Interviewer: The target is a Rap1a immunity protein domain-containing protein from Saccharospirillum salsuginis, possibly a single domain of it: MSCTFKSIGFATAMLVCCTAFGKASNYRWHISGNELLEICESNSVSCYFFAMGGFETYSLLKGTGQATTDLEVCMPPEATGHQIADIVTAYLKRIPADRHRPAALLSMYALSEAFPCGYE

The starting design is a 67-residue minibinder: MSEMDMSPEEAKEELIEMFDLLIEGAKQVLDVLLEEFGIDENSPEVRGVMAMIGTLSENREEVENEN

Here is the predicted structure of the unmutated complex.
Amino acid sequence: MSCTFKSIGFATAMLVCCTAFGKASNYRWHISGNELLEICESNSVSCYFFAMGGFETYSLLKGTGQATTDLEVCMPPEATGHQIADIVTAYLKRIPADRHRPAALLSMYALSEAFPCGYE
Amino acid sequence: MSEMDMSPEEAKEELIEMFDLLIEGAKQVLDVLLEEFGIDENSPEVRGVMAMIGTLSENREEVENEN
Repeated sequence: MSCTFKSIGFATAMLVCCTAFGKASNYRWHISGNELLEICESNSVSCYFFAMGGFETYSLLKGTGQATTDLEVCMPPEATGHQIADIVTAYLKRIPADRHRPAALLSMYALSEAFPCGYE
Repeated sequence: MSEMDMSPEEAKEELIEMFDLLIEGAKQVLDVLLEEFGIDENSPEVRGVMAMIGTLSENREEVENEN
């Protein structure tokens, strides 16, 4: 989109428009580990789908070699959704001091702990 | 005992909720990786993830419109 149409009257509007579109969307909400724990304790299917949305995104970005993260997750193909929900639930229960952090990050930490790639 | 005895409308709403949670998790991991792990927001990889999220959102809309 060109920012030079009707040069004088639109400069301010274009700056607001560009900044509005430049922000990464906050999809709805910043669910924390506290909220995820409530979800995981009440609906393990919902817990599983949230964690898998994060895991698939991480796997795509990690697999490109662009990310410089310490998180390594080697998910067994036999792992069940119920098992994954249990892993996330147990992890969240162990970390009450950090549960305010982003839920997706905490779910990735839970999976990294449970399914390390080094088998050690 | 799951929600297998739900009406067609209830089953549709449950599937929509599962898509919403999948999308929410994907977006939040992307944000964390951008902010805490220093990946390049302008990289083709990030654009690819954004496209994946868009496809999931389209699939969610398809479920909402027909099932």

Where do they meet?

Designer: The binder's first helix lies along a target helix bearing Phe49, Phe50, Gly53, Gly54 and Thr57, and also reaches the target's Trp29 to Ile31 and Pro102 to Leu105 segments. Its second helix meets target Leu60, Leu61 and Thr64. All structures and binding changes here are computed predictions, not measurements.

Interviewer: In the first helix, binder Lys27 grazes target Tyr27, and binder Glu36 grazes target Leu105. Evaluate K27G+E36Y: better binder, worse binder, or equivalent?

Designer: A worse binder, by prediction. The model cannot place it reliably, so there are no contacts to explain the loss, and neither mutation can be singled out. The starting design remains the baseline, the best design so far, on which each trial builds.

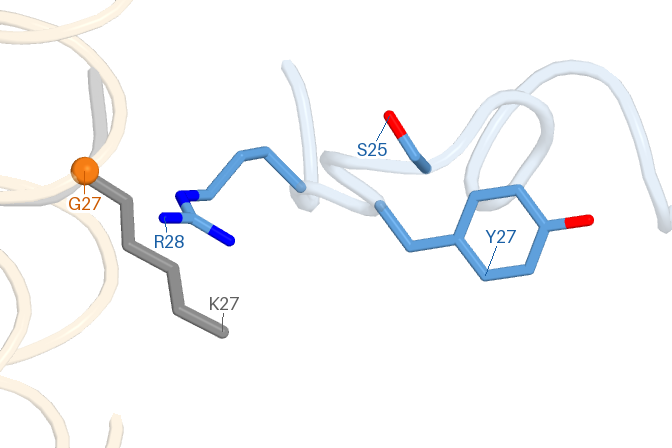
K27G near target Tyr27 and Arg28, with the old side chain gray, the new residue orange and target residues blue. Throughout, dashed lines are the polar contacts of just the one model drawn; a bond that most other predictions lack is treated as absent in the text.

Interviewer: Binder Val29, in the same helix, sits against target Gly54, Thr57, Tyr58 and Ala104. How does V29K affect recognition?

Designer: Predicted recognition suffers, and no dependable binding position emerges. The likely problem is burying a charge in a largely nonpolar pocket.

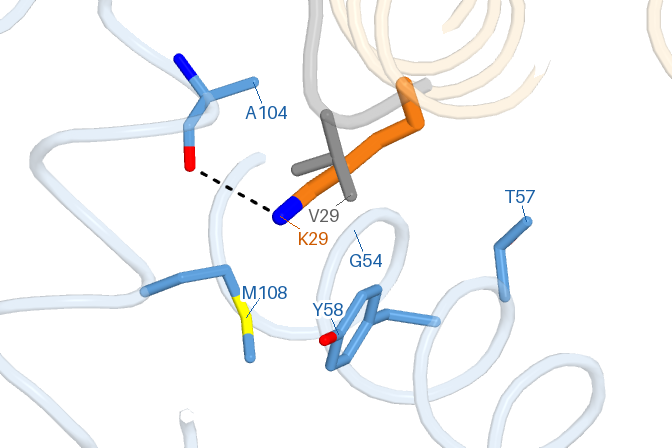
V29K among target Gly54, Thr57, Tyr58 and Ala104.

Interviewer: On the second helix, binder Val49 rests on target Thr57, Leu60 and Leu61. Does V49W weaken or strengthen binding?

Designer: It weakens predicted binding and leaves the binder's placement uncertain. Tryptophan may simply be too large for this spot between the helices.

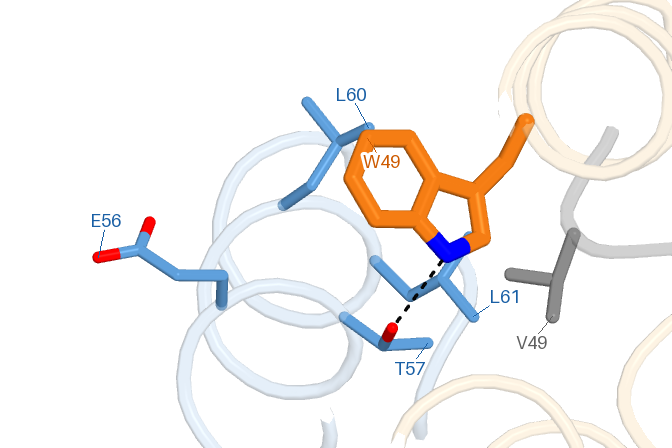
V49W beside target Thr57, Leu60 and Leu61.

Interviewer: Back to binder Val29, against target Gly54, Thr57, Tyr58 and Ala104. Claim: V29F binds better than the baseline. Agree or disagree?

Designer: Agree, it is predicted to bind far better. Phenylalanine keeps those partners and adds target Leu71, Leu105 and Met108, which suggests that it fills a hydrophobic pocket valine leaves partly empty. Elsewhere, binder Ala26 gains a backbone hydrogen bond to target Thr57, and binder Met52 meets target Glu56, though binder Leu33 leaves target Tyr58. V29F joins the baseline.

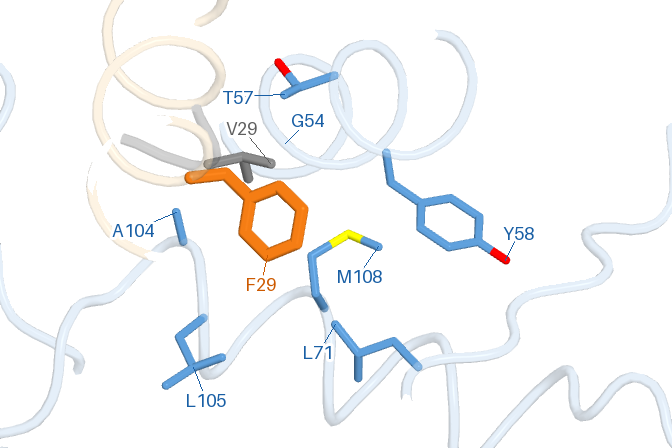
V29F among target Tyr58, Leu71, Leu105 and Met108.

Interviewer: Binder Gln28 touches target Trp29, Pro102 and Ala104, and hydrogen-bonds to the target backbone at Ile31, Ala103 and Ala104. How does Q28E fare against the baseline?

Designer: It fares far worse in the model. Glutamate keeps the bonds to target Ile31 and Ala103, loses the one to Ala104, and trades Trp29 for His30. Glutamine's amide both donates and accepts hydrogen bonds, whereas glutamate only accepts, and its charge is probably costly to shield from water.

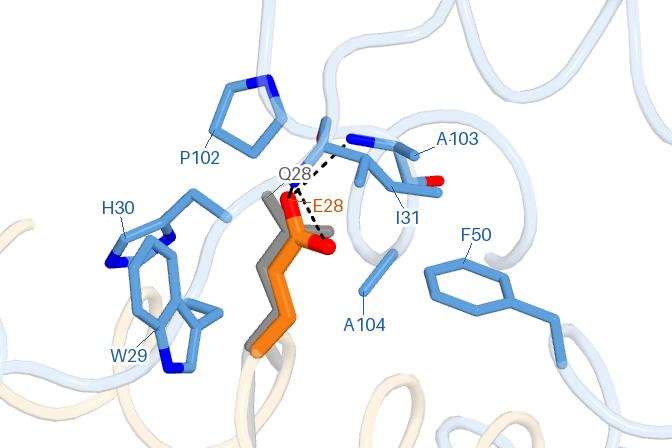
Q28E beside target His30, Ile31, Ala103 and Ala104.

Interviewer: Binder Glu45, on the second helix, leans on target Thr64. Does E45Y tighten or loosen the modelled complex?

Designer: It loosens the modelled complex. Tyrosine touches target Leu61, Thr64 and Gln66 and hydrogen-bonds to the Thr64 backbone, so the contacts don't explain the decline.

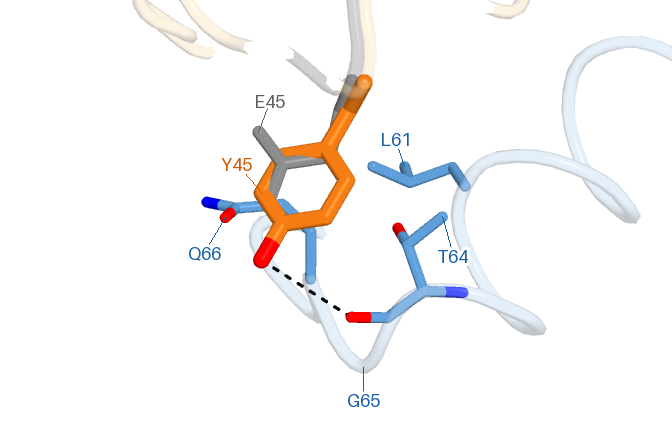
E45Y near target Leu61, Thr64 and Gln66.

Interviewer: Binder Glu45 still meets target Thr64, while binder Glu17 and Gly48 only brush target Ser46 and Leu60, respectively. Evaluate E17R+E45K+G48A: better, worse, or equivalent?

Designer: A better binder, the model predicts, and all three carry forward. Binder Lys45 now lies against target Leu61, while the binder's Arg17 and Ala48 remain marginal contacts. Binder Asp31 also gains packing and a hydrogen bond with target His30. Alanine may steady the second helix, and the charge reversals may help, but this trial cannot apportion credit.

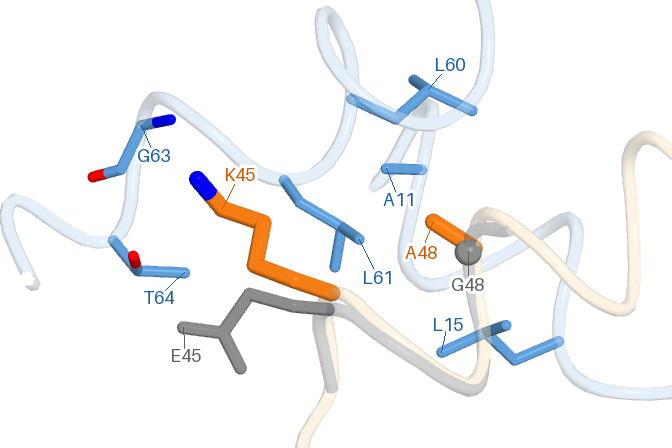
E45K+G48A near target Leu60, Leu61 and Thr64, with the old binder laid onto the new pose.

Interviewer: Binder Glu24, on the first helix, lies against target Trp29 and Phe50. I wonder what E24W does to recognition.

Designer: Recognition suffers greatly in the prediction. Tryptophan touches target Ile31, Ile39 and Phe50 and hydrogen-bonds to the Trp29 backbone, but binder Asp31 loses its hydrogen bond to target His30. The large ring may disturb the fit around that target loop.

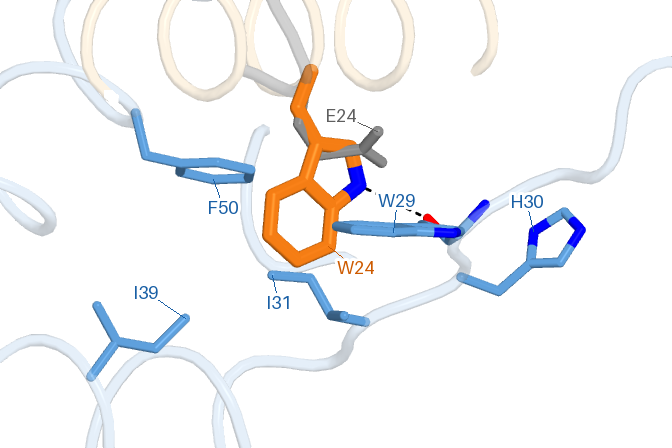
E24W among target Trp29, Ile31, Ile39 and Phe50.

Interviewer: Binder Val32 contacts target Pro102 and Leu105, and binder Val49 contacts target Thr57, Leu60 and Leu61. Does V32I+V49I weaken or strengthen binding?

Designer: It sharply weakens predicted binding. Binder Ile32 adds target Ala104, while binder Ile49 loses target Leu61, which binder Leu33 picks up. Binder Glu24 and Phe29 also lose target Trp29 and Leu105, respectively. I infer that even a little extra bulk upsets a close fit, though either mutation could be responsible.

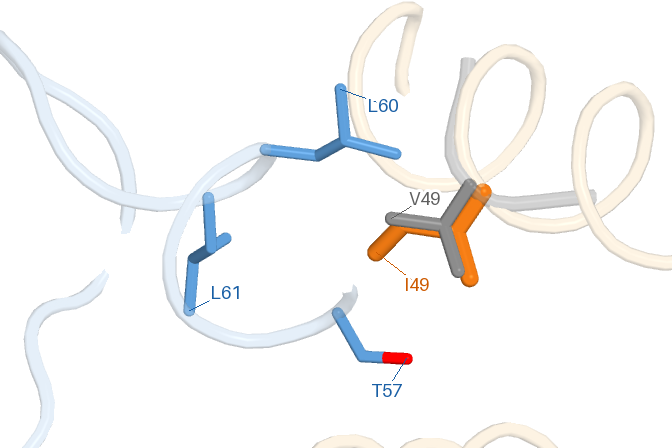
V49I beside target Thr57, Leu60 and Leu61.

Interviewer: Binder Gly25, in the first helix, lightly touches target Phe50, Gly53, Gly54 and Ala104. Claim: G25V binds better than the baseline. Agree or disagree?

Designer: Disagree; it is predicted to bind far worse, with no trustworthy arrangement of the complex. Glycines facing glycines let helices approach closely, and a branched side chain probably wedges them apart. A residue with little contact may matter because it is small.

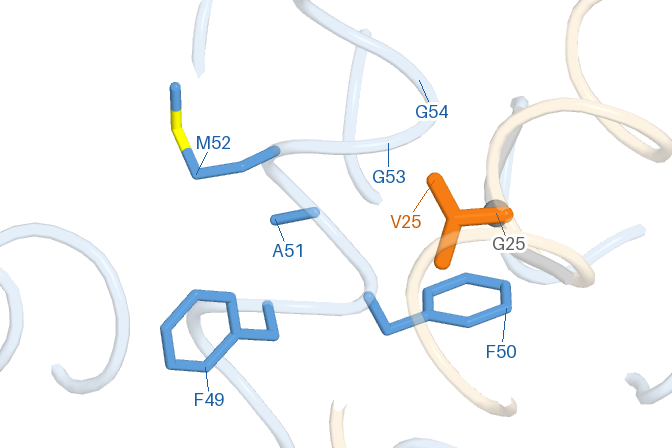
G25V facing target Phe50, Gly53 and Gly54, with the variant laid onto the earlier design's pose.

Interviewer: Binder Glu14 just reaches target Val45, and the binder's own Gly54, in its second helix, has no consistent target contact. How does E14W+G54L fare?

Designer: About equally in the model, so neither mutation is kept. Binder Trp14 settles on target Val45, and binder Leu54 finds no regular partner. Both positions seem peripheral.

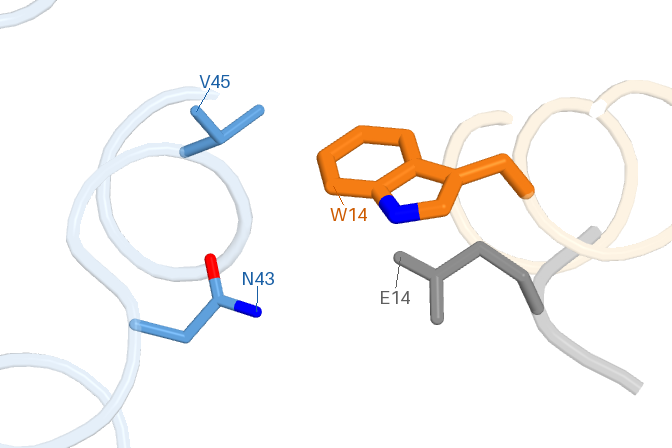
E14W near target Asn43 and Val45.

Interviewer: Binder Leu21, on the first helix, nestles against target Ser46, Phe49 and Phe50. Does L21I tighten or loosen the complex?

Designer: It loosens the computed complex. Isoleucine keeps the same partners, and binder Leu22 gains target Gly53, but binder Glu24 loses target Trp29 and binder Lys45 loses target Leu61. Branching next to the backbone may nudge the helix out of position.

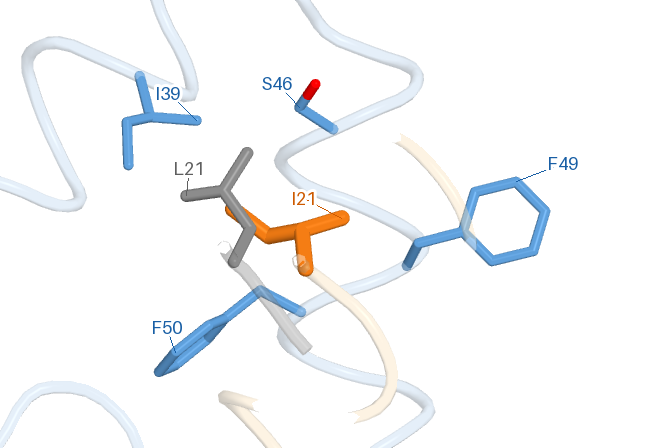
L21I beside target Ser46, Phe49 and Phe50.

Interviewer: Binder Gln28 now touches target His30, Pro102 and Ala104 and bonds to the target backbone at Ile31 and Ala104. Binder Asp31 hydrogen-bonds to target His30. Evaluate Q28M+D31L: better, worse, or equivalent?

Designer: A far worse binder, as modelled, and it shifts on the target. Binder Met28 lies against target His30, Ile31 and Phe50, and binder Leu31 against target Trp29. Neither replaces the hydrogen bonds, a plausible reason for the loss.

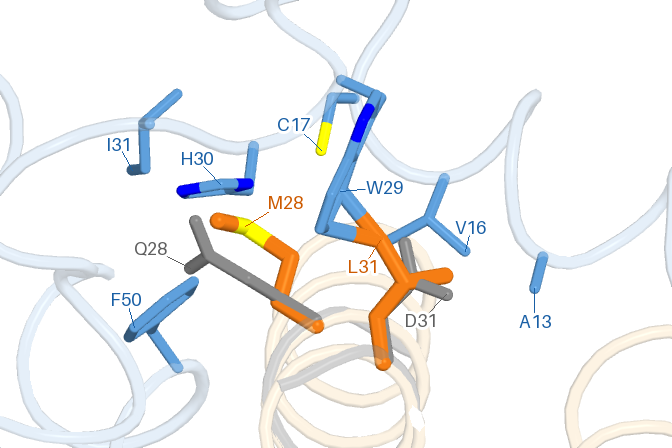
Q28M+D31L near target Trp29, His30, Ile31 and Phe50, with the old binder laid onto the new pose.

Interviewer: Binder Leu21 meets target Ser46, Phe49 and Phe50, binder Gly25 skims the target around Gly53, and binder Gly54 has no steady partner. What does L21I+G25V+G54A do to recognition?

Designer: Predicted recognition suffers badly, and the binder cannot be placed with confidence. L21I and G25V each hurt alone, and crowding at position 25 could be enough to explain this. The effect of G54A cannot be separated out.

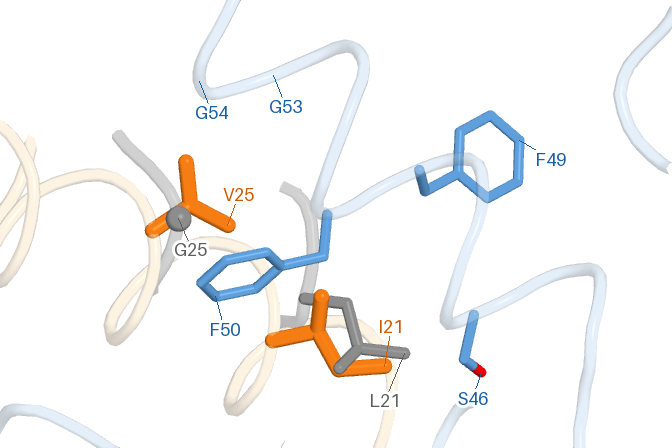
L21I+G25V opposite target Phe49, Phe50, Gly53 and Gly54.

Interviewer: Binder Lys45 rests on target Leu61. Does K45W weaken or strengthen binding?

Designer: It greatly weakens computed binding. Tryptophan covers target Leu61, Thr64 and Gln66, but binder Phe29 loses target Leu105, and Ile39 in the binder's loop loses target Leu61. Taken with E45Y, this suggests that an aromatic ring here gains local contacts at the expense of the overall fit.

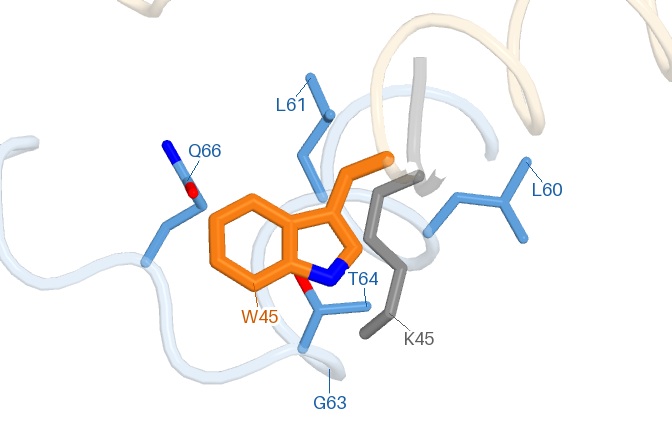
K45W beside target Leu61, Thr64 and Gln66.

Interviewer: Take binder Gln28 again, with its bonds to the target backbone at Ile31 and Ala104. Claim: Q28M alone binds better than the baseline. Agree or disagree?

Designer: Disagree; predicted binding is far worse. Methionine again touches target His30, Ile31 and Phe50 without those bonds. So Q28M is damaging even without D31L, probably because nonpolar contact cannot substitute for the amide.

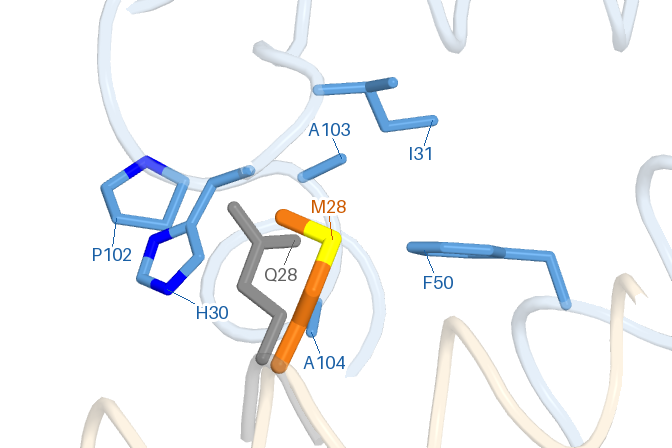
Q28M among target His30, Ile31, Phe50 and Ala104.

Interviewer: Binder Met18 touches target Phe49, and binder Leu21, a helical turn along, touches target Ser46, Phe49 and Phe50. How does M18N+L21F fare against the baseline?

Designer: It fares better in the prediction and becomes the baseline. Binder Asn18 still meets target Phe49, while binder Phe21 keeps leucine's partners and adds target Ile39. A flat ring may suit this aromatic patch, offering reach that isoleucine lacks, but neither mutation appears alone, so the credit belongs to the pair.

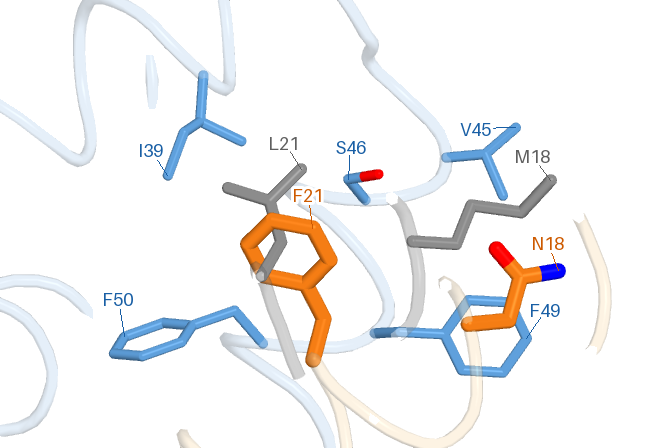
M18N+L21F near target Ile39, Ser46, Phe49 and Phe50.

Interviewer: In this baseline, binder Asn18 contacts target Phe49, binder Gln28 contacts target His30 and Ala104, and binder Asp31 also meets that histidine. Does N18G+Q28E+D31K tighten or loosen the complex?

Designer: It loosens the modelled complex severely. All three new residues make only glancing contact, and binder Phe29 loses target Leu105. Q28E is a likely contributor, given its effect alone, and glycine may also destabilize the helix.

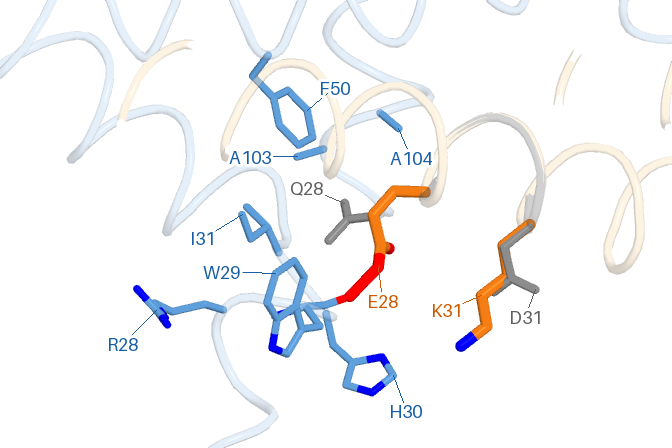
Q28E+D31K near target Trp29, His30, Ile31 and Ala104.

Interviewer: Binder Leu22, on the first helix, lies against target Phe49, Met52 and Gly53. Evaluate L22R: better, worse, or equivalent?

Designer: Roughly equivalent by prediction, so the baseline stands. Arginine keeps target Phe49 and forms a salt bridge with target Glu56. Binder Phe37 gains target Thr69 and Leu105, and binder Ile39 gains target Thr68. These gains may just offset the lost packing on target Met52 and Gly53.

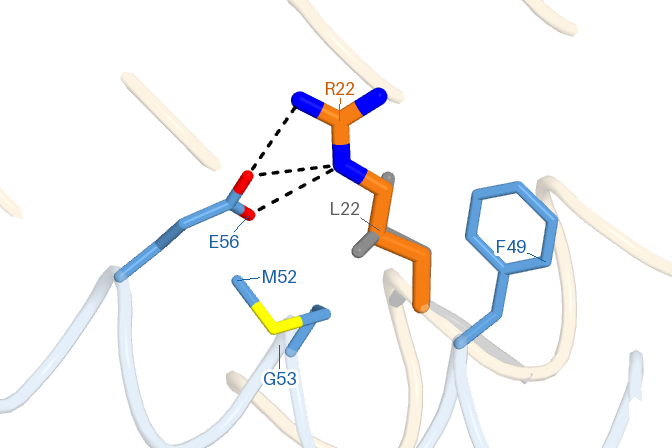
L22R beside target Phe49, Met52, Gly53 and Glu56.

Interviewer: Which design is best overall?

Designer: The one carrying E17R+M18N+L21F+V29F+E45K+G48A. It is predicted to bind far better than the start, with a confidently modelled interface. Its sequence is: MSEMDMSPEEAKEELIRNFDFLIEGAKQFLDVLLEEFGIDENSPKVRAVMAMIGTLSENREEVENEN

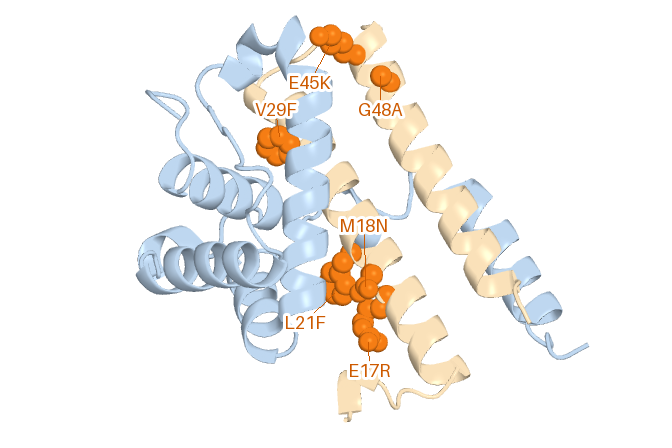
The whole final complex, with the target pale blue, the binder pale orange and side chains that differ from the start as orange spheres.

Interviewer: What does this target want from a binder?

Designer: The predictions favor a first helix anchored by phenylalanine at binder position 29, reaching target Leu71, Leu105 and Met108. They also favor Phe21, in combination with Asn18, on the target's Phe49 and Phe50 patch. Between these anchors, the binder does best keeping Gly25, apparently for close approach, and Gln28. Glutamine's advantage probably lies in its amide, although its hydrogen bonds to the target backbone do not appear in the final model.

Around that core, the favored binder keeps Glu24 and Asp31, compact valines at 32 and 49, and Lys45, whose benefit is seen only alongside Arg17 and Ala48. Position 22 accepts leucine or arginine, and positions 14 and 54 look tolerant.

The predictions disfavor lysine at binder position 29, valine at 25, glutamate or methionine at 28, isoleucine at 21 or at 32 and 49 together, and large aromatics at 24, 45 or 49. Added bulk seems to pay only where the target has room for it.